# A nanobody against the ribonuclease P protein: a walk through the edits

Look first at Arg78 of the target. It stands on a helix with Lys74 and Arg75 close by, making a strongly positive patch. Next to that patch lie Trp82 on the same helix, an edge strand running from Leu56 to Gly61, and the aromatic pair Phe25 and Tyr29.

The target is the protein component of bacterial ribonuclease P, the enzyme that trims transfer RNA precursors. Every structure and every binding effect described here is computed; none has been measured.

Target sequence: MAGPGEGNPSRPRRKRRRLSRSGEFDKVYREGKSHASRHLVVYSFPRTGDGEEPRLGISVGRKVGGAVDRNRVKRLLREAFWATVGELPTGYDFVIVARPAAGALAAEEGERGIATALAEVLEGAGLAGGAPS

The binder is a nanobody, numbered straight along its chain.

Starting binder sequence: QVQLQESGGGLVQPGGSLRLSCAASGDTSNITDMGWYRQAPGHQRELVAVKESGGSPTYTESVKGRFTISRDNARKMVYLQMNSLKPEDTAVYYCNAEQTYPRDDGEISIYYWGQGTQVTVSS

Predicted starting complex, target first:
């Protein structure tokens, strides 16, 4: 998979440019590699000036559920990510996007289900074990 | 965007106490959660405590009743009061902050770490 950020039309930012305080985060979406699974999408982007700790963004859309459901998914993803961060490449930024099915997964299987889904998507993206890709 | 600086680590005897502090600086708007993780040699990094602004704190089971997290939102500080320390609490303690922004279809949360502060509990 090469260049997932191609062709981002800068739709008119009709509202005054809503300056994202996560500008590097937008770069990960636009220019990073992505891999999708049933429950999650992972984006990754190597940073210039490596040697820094991995950085994480988590996006949970309203289709995942209500506020309580979304907070649960976010918390479980955060905890699962940091539990395995030592196995991920250094010098990368990551964005995990929860797909709607992640809400039911979190409600039904909790931490175990979310951790398994995260491991699956990271492995599918070639990021587990120092991402040789 | 957000820089975190921990302080308060050190060497202490079993049964002793330490208070960790973490100051957030830079663009500290929209910080929702602050908390502490720890990592002992040969172990994975684990959550110790997290506190939402205005929510109830969450603690890992092994520290409940001994550790207390608190925040000073005006000063962008988070604290971890650690009482009744045990050798198994020996670890590098990392401050963590979550910054959350609304988006058209939900929200995005971004996570930041400090460099860590060593806590050593030994007799």
């Amino acid at each position: 998979m090469a260049g997932p950020g191609e062709g981002n039309p800068s739709r008119p930012r009709r509202k005054r440019r809503r300056l994202s305080r996560s500008g590097e985060f937008d770069k990960v979406y636009r220019e990073g590699k992505s891999h999708a699974s049933r429950h999650l999408v992972v984006y990754s982007f190597p940073r210039t000036g490596d040697g820094e700790e991995p950085r994480l963004g988590i996006s949970v859309g309203r289709k995942v559920g209500g506020a309580v459901d979304r907070n649960r998914v976010k918390r479980l993803l955060r905890e699962a990510f940091w539990a395995t961060v030592g196995e991920l490449p250094t010098g990368y930024d990551f964005v995990i996007v929860a797909r709607p099915a992640a809400g039911a997964l979190a409600a039904e299987e909790g931490e175990r289900g979310i951790a398994t889904a995260l491991a699956e998507v990271l492995e599918g993206a070639g990021l587990a074990g120092g991402a040789p890709s | 965007q957000v820089q975190l600086q921990e302080s308060g680590g050190g060497l202490v005897q079993p049964g002793g106490s330490l208070r960790l502090s973490c100051a957030a600086s830079g663009d500290t708007s929209n910080i929702t959660d602050m908390g502490w993780y720890r990592q002992a040699p040969g172990h994975q990094r684990e959550l110790v405590a997290v506190k939402e602004s205005g929510g109830s704190p969450t603690y890992t089971e092994s520290v409940k009743g001994r550790f207390t997290i608190s925040r000073d939102n005006a000063r962008k500080m988070v604290y971890l009061q650690m009482n009744s320390l045990k050798p198994e609490d020996t670890a590098v303690y990392y401050c963590n902050a979550e910054q959350t922004y609304p988006r058209d279809d939900g929200e995005i949360s971004i996570y930041y770490w400090g460099q860590g502060t060593q806590v050593t509990v030994s007799s």

At the start, three binder residues meet Arg78: Asp33 in CDR1 and Glu98 in CDR3 through salt bridges, and Tyr111 in CDR3 by packing. CDR3 also runs beside the target's edge strand, pairing backbone to backbone. The starting binder is our first working design. Each trial edits the working design, and an edit is kept only if the prediction improves.

## Trial 1: lysine, glutamine and glycine in place of Tyr101, Ile108 and Ser109

All three edits sit in CDR3. Predicted outcome for the trio: a large loss of affinity. The working design stays.

Before the edits, Ile108 packs on target Phe25 and Tyr29, while Ser109 pairs with the backbone of Ile58 and hydrogen-bonds to Lys74. Tyr101 has no steady contact. Afterwards the model cannot settle on a placement, so there are no new contacts to read. Polar glutamine probably suits the aromatic pair less well than oily isoleucine, but three edits came together and the blame can't be divided.

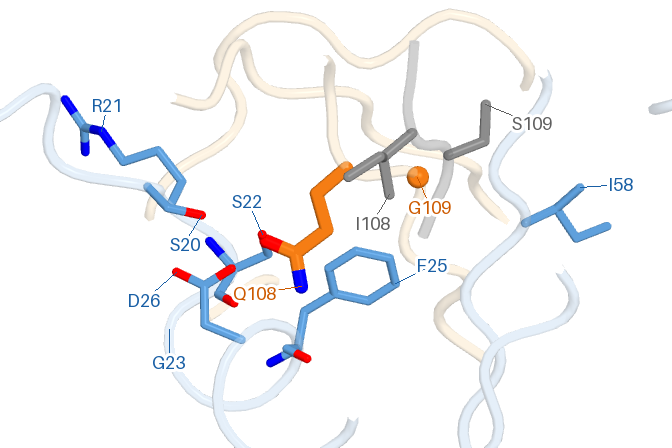
Glutamine in place of Ile108 and glycine in place of Ser109, laid onto the earlier design's pose near target Phe25, Asp26 and Ile58, with old side chains gray, new ones orange and target residues blue. Throughout, dashed lines are the polar contacts of just the one model drawn; only those that persist from model to model count as bonds in the text.

## Trial 2: glutamine in place of Ser109

With glutamine installed at this CDR3 position, the binder is predicted to prove far inferior. The edit is dropped.

This one stands alone, so the loss belongs to it. Serine's backbone pairing with target Ile58 and its hydrogen bond to Lys74 can no longer be read, because the variant has no reliable placement. A likely reason is size: glutamine is much longer than serine, and this stretch lies close against the strand.

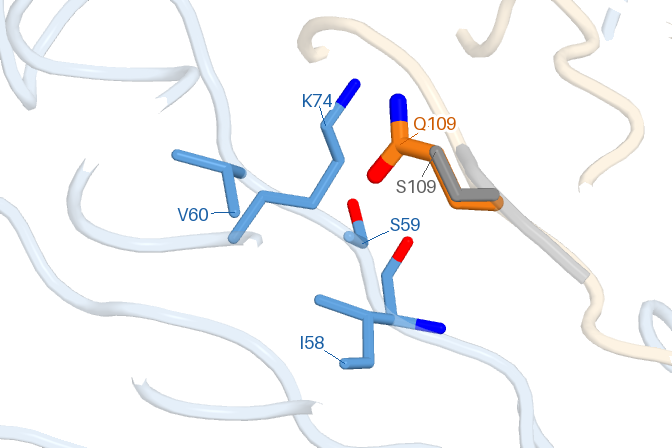
Glutamine in place of Ser109, with target Ile58, Ser59, Val60 and Lys74.

## Trial 3: tyrosine in place of Glu52

With tyrosine at position 52, in CDR2, the binder's association with the target seems to deteriorate badly in the model. Glu52 stays.

Glu52 makes no steady contact with the target, so no visible interaction is being given up. The tyrosine variant has no dependable pose either. The contacts simply don't explain this loss.

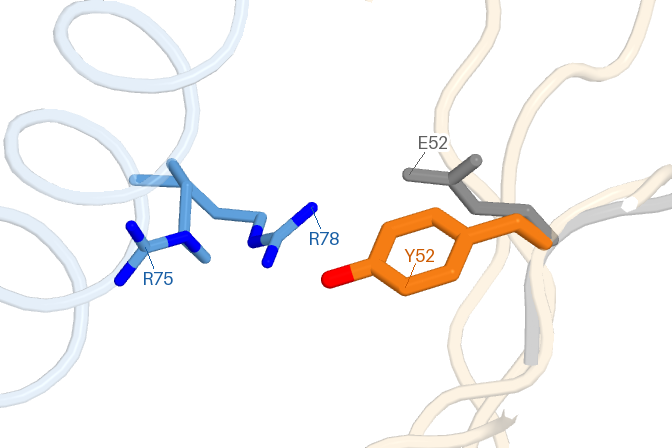
Tyrosine in place of Glu52, laid onto the earlier design's pose near target Arg75 and Arg78.

## Trial 4: tryptophan in place of Tyr101

Swapped into the working design, this CDR3 edit is predicted to leave binding about the same. It isn't carried forward.

Tyr101 has no steady partner here, whereas Trp101 packs on target Arg21. A flat aromatic ring can sit well against an arginine, yet the added contact brings no predicted gain.

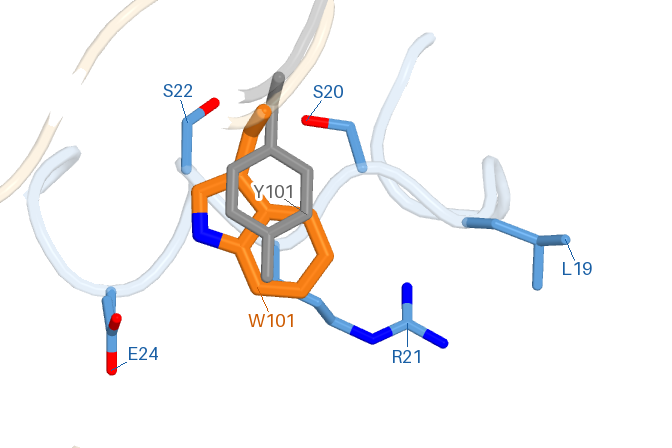
Tryptophan in place of Tyr101, with target Ser20, Arg21, Ser22 and Glu24.

## Trial 5: lysine in place of Tyr111

Tried lysine at 111, near the end of CDR3; binding drops sharply, per the model. Tyr111 stays.

Tyr111 packs on target Leu56, Ile58 and Arg78, and its backbone pairs with Leu56. With lysine the model finds no trustworthy placement. The likely reason is charge: lysine brings a positive group to a spot beside Arg78, where the ring had been.

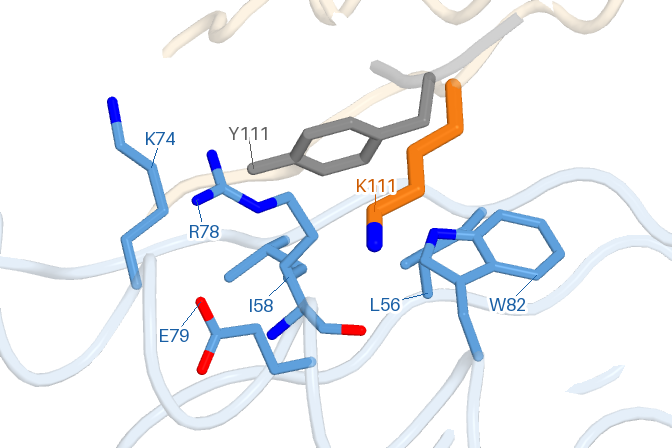
Lysine in place of Tyr111, laid onto the earlier design's pose near target Leu56, Ile58, Arg78 and Trp82.

## Trial 6: histidine in place of Gly106

Predicted outcome for this CDR3 edit: no real change in affinity. The working design is still the starting binder.

Gly106 only grazes target Val60, Gly61 and Arg62. His106 packs properly on Val60 and Gly61. So the contact improves while the predicted binding does not, a useful warning against counting contacts.

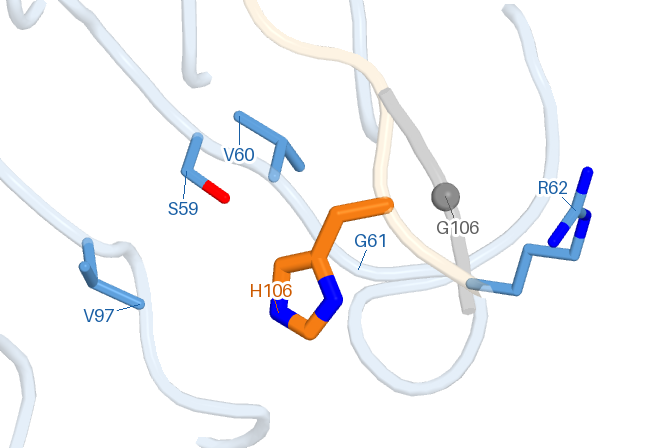
Histidine in place of Gly106, with target Ser59, Val60, Gly61 and Arg62.

## Trial 7: tyrosine, glycine and histidine in place of Glu52, Asp104 and Gly106

With all three installed, one in CDR2 and two in CDR3, the binder is predicted to prove far superior. This becomes the new working design.

Tyr52 now packs on target Arg75. His106 packs on Val60 and Gly61 and adds hydrogen bonds to Ser59 and to the backbone of Gly61. Gly104 gives up Asp104's salt bridge with Arg18. Elsewhere, the binder's Asp33 gains a salt bridge with Arg75 and its Tyr37 reaches Glu79, while Ser109 loses its hydrogen bond to Lys74.

Remember that tyrosine at 52 alone looked poor and histidine at 106 alone looked neutral. The gain belongs to the combination, and glycine at 104 hasn't been tried by itself.

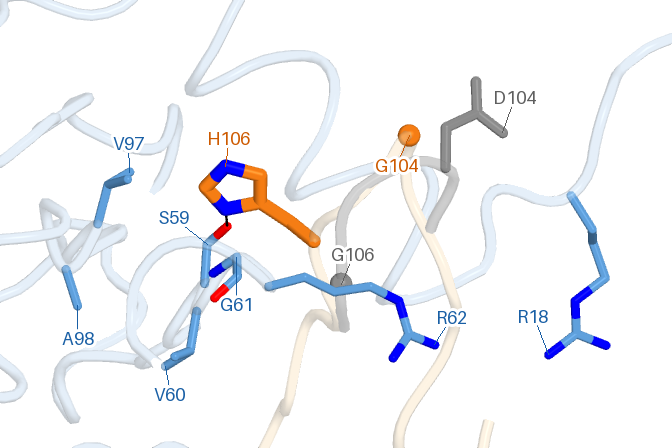
Histidine in place of Gly106 and glycine in place of Asp104, with target Arg18, Ser59, Val60 and Gly61.

## Trial 8: asparagine, aspartate and phenylalanine in place of Asp33, Glu107 and Tyr111

With these edits, one in CDR1 and two in CDR3, the association seems to deteriorate severely, by prediction. None is kept.

Asp33 holds salt bridges with target Arg75 and Arg78; Asn33 merely brushes Arg78. Asp107 keeps the backbone pairing with Val60. Phe111 still packs on Leu56, Ile58 and Arg78, though the backbone bond from position 111 to Arg21 gives way to one with Leu56. Tyr52 and Tyr37 also lose their contacts with Arg75 and Glu79. The missing negative charge at 33 is the likeliest culprit, but the trial doesn't isolate it.

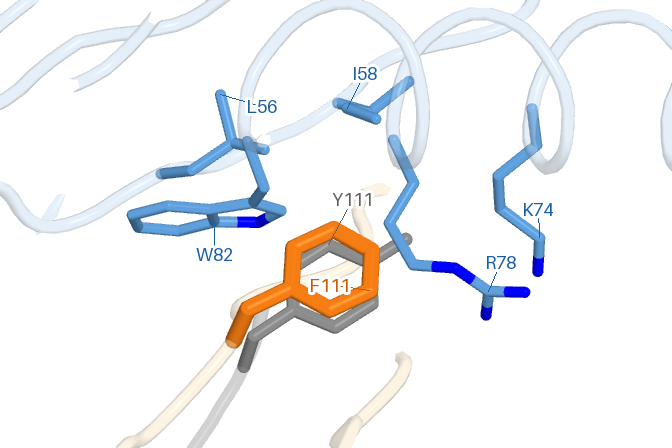
Phenylalanine in place of Tyr111, with target Leu56, Ile58, Arg78 and Trp82.

## Trial 9: aspartate in place of Gly54

Swapped into the working design, this CDR2 edit is predicted to boost binding, plainly though not hugely. It is carried forward.

Neither Gly54 nor Asp54 has a steady target contact. What changes is elsewhere: the binder's Tyr37 and Tyr111 now pack on target Trp82. The contacts don't show how position 54 would cause that. A negative charge facing a basic protein may help from a distance, but that is only a guess.

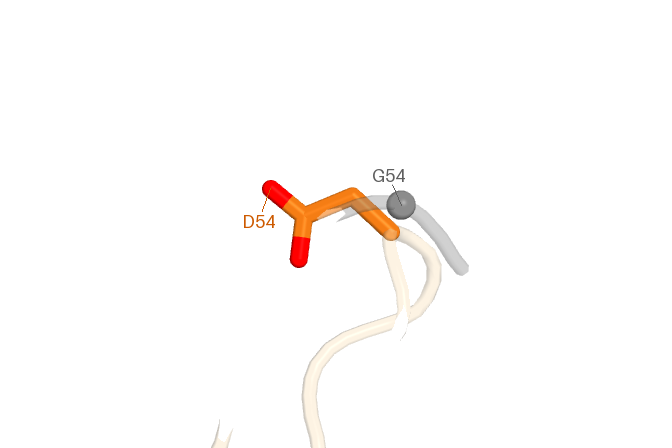
Aspartate in place of Gly54, where no target residue is close enough to be drawn.

## Trial 10: asparagine in place of Ser109

Tried asparagine at this CDR3 position; binding falls steeply, per the model. Ser109 stays.

On paper, Asn109 looks busier. It keeps the backbone pairing with target Ile58, adds a side-chain hydrogen bond to that residue's backbone, and packs on Lys74. But Tyr111 loses its backbone bond to Arg21 and its packing on Trp82. As with glutamine, the larger side chain probably costs more than it brings.

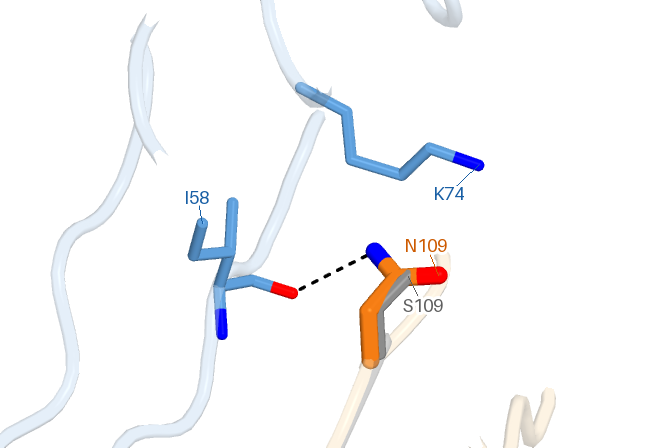
Asparagine in place of Ser109, with target Ile58 and Lys74.

## Trial 11: isoleucine, tryptophan and lysine in place of Asp33, Tyr101 and Tyr112

Predicted outcome for this trio, one edit in CDR1 and two in CDR3: a large loss of affinity. The working design is unchanged.

Ile33 loses the salt bridges with target Arg75 and Arg78. Tyr101, which now hydrogen-bonds to Asp26 and the backbone of Ser22, gives way to a tryptophan that packs on Arg21 and Ser22. Tyr112 had packed on Arg21; Lys112 instead brings its positive charge close to Arg55. Losing a negative charge and adding a positive one both look unfavorable on this basic surface, but their shares can't be separated.

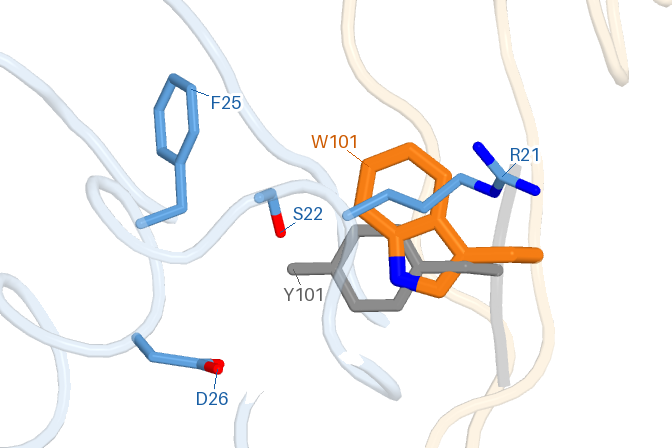
Tryptophan in place of Tyr101, with target Arg21, Ser22, Phe25 and Asp26.

## Trial 12: asparagine, asparagine and leucine in place of Asp33, Tyr52 and Tyr112

With these installed, in CDR1, CDR2 and CDR3, the binder is predicted to prove far inferior. All three are dropped.

Asn33 again just grazes Arg78. Asn52 loses the packing on Arg75, and Leu112 the packing on Arg21. Glu107 gains a salt bridge with Lys74, which evidently doesn't compensate. The uncharged residue at 33 is a probable contributor, alongside two lost aromatic rings.

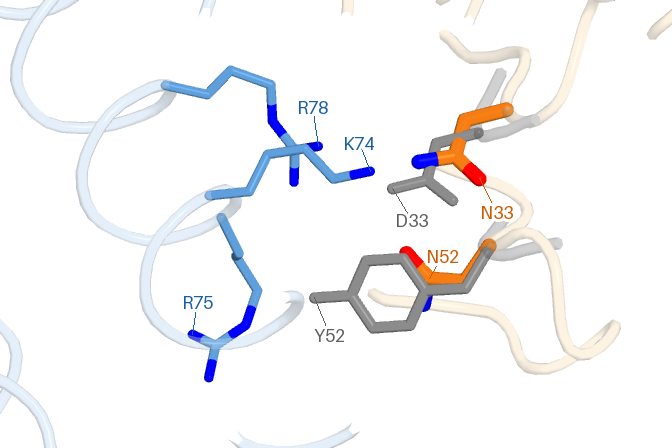
Asparagine in place of both Asp33 and Tyr52, with target Lys74, Arg75 and Arg78.

## Trial 13: aspartate, isoleucine and histidine in place of Tyr52, Arg103 and Tyr112

With this set, one edit in CDR2 and two in CDR3, the association seems to deteriorate greatly in the model. The working design stands.

Arg103 forms a salt bridge with target Asp26 and packs on Tyr29; Ile103 packs on Ser22 instead. Asp52 and His112 find no steady contact, and the whole pose shifts. Isoleucine cannot answer Asp26's charge, a likely part of the loss, though not a proven share.

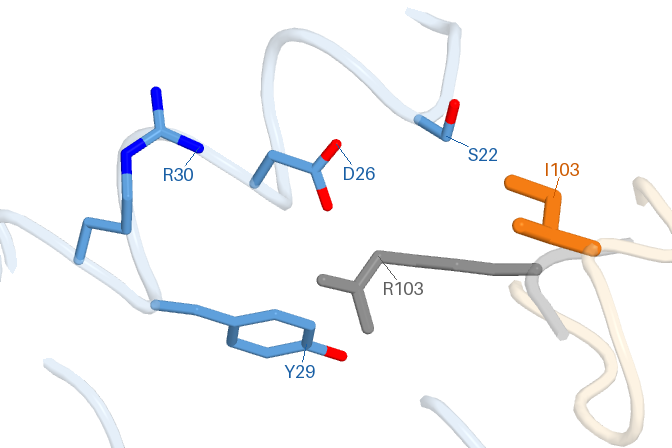
Isoleucine in place of Arg103, with target Ser22, Asp26, Tyr29 and Arg30.

## Trial 14: arginine, glutamate and phenylalanine in place of Tyr52, Thr58 and Ile108

Swapped into the working design, these edits, two in CDR2 and one in CDR3, are predicted to impair binding heavily. None is kept.

Phe108 looks splendid, packing on target Phe25, Tyr29, Ser59 and more, where Ile108 packs on Ser59 alone. Yet Arg52 has no steady contact, Glu58 scarcely reaches Arg75, and the salt bridges from Asp33 to Arg75 and from Glu98 to Arg78 disappear. An arginine at 52 probably sits badly near the target's own Arg75, but the trial can't single it out.

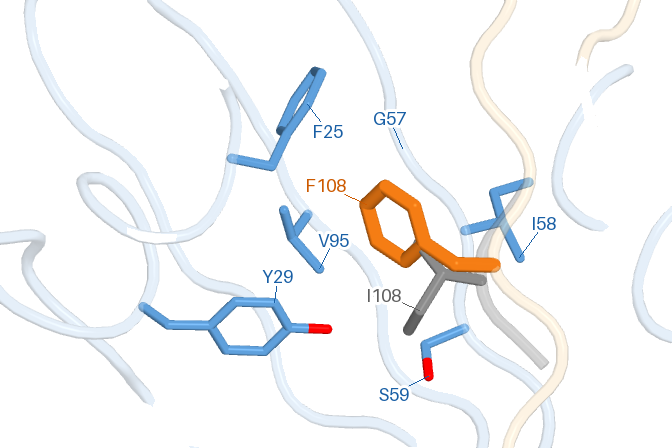
Phenylalanine in place of Ile108, with target Phe25, Tyr29, Ile58 and Ser59.

## Trial 15: valine in place of Asp33

Tried valine at this CDR1 position; binding drops sharply, per the model. Asp33 stays.

Here the position is tested alone. Val33 has no steady target contact, so both salt bridges, to Arg75 and Arg78, are gone, and so is Glu98's bridge to Arg78. An uncharged side chain cannot pair with those arginines, which is the probable reason.

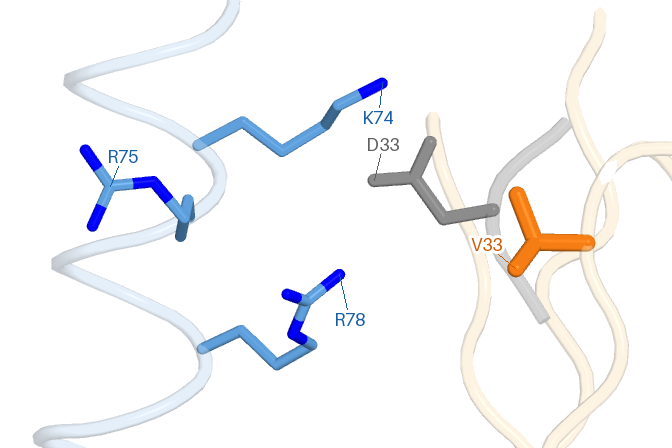
Valine in place of Asp33, with target Lys74, Arg75 and Arg78.

## The design that comes out on top

The best design is the one from trial 9. It carries Tyr52, Asp54, Gly104 and His106, and is predicted to bind far better than the starting binder.

Final binder sequence: QVQLQESGGGLVQPGGSLRLSCAASGDTSNITDMGWYRQAPGHQRELVAVKYSDGSPTYTESVKGRFTISRDNARKMVYLQMNSLKPEDTAVYYCNAEQTYPRGDHEISIYYWGQGTQVTVSS

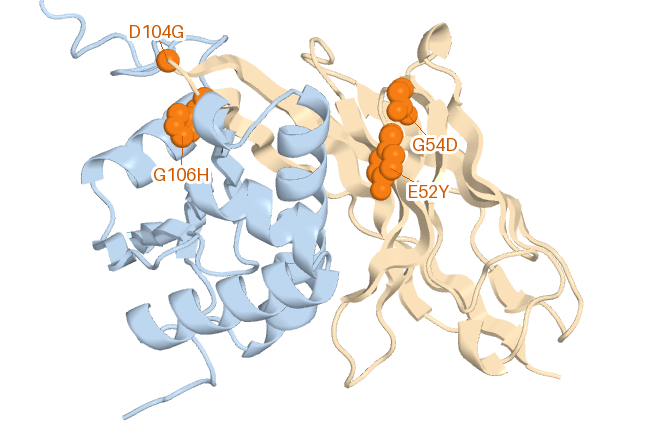
The whole final complex, with the target pale blue, the binder pale orange and the side chains that differ from the start shown as orange spheres.

## What this target wants from a binder

The predictions favor acid against the patch of Lys74, Arg75 and Arg78. Keep aspartate at 33: valine alone is predicted to cost dearly, and asparagine and isoleucine fail in company. Glu98 bridges the same patch, though it was never edited.

Along the edge strand, they favor a small serine at 109, since glutamine and asparagine each fail alone. At 111, keep tyrosine and avoid lysine; phenylalanine remains unresolved.

Tyrosine at 52 is favored only in its successful combination, with glycine at 104 and histidine at 106. Asparagine, aspartate and arginine at 52 all appear in losing sets. Aspartate at 54 helps for reasons the contacts don't reveal.

More tentatively, keep Arg103 facing Asp26, Tyr112 against Arg21, and isoleucine at 108; their replacements were only tested in groups. Tyr101 tolerated tryptophan in the starting binder, but that swap wasn't retested alone later.

Above all, be wary of adding positive charge beside the arginines, and of trusting a new contact before asking what it displaces.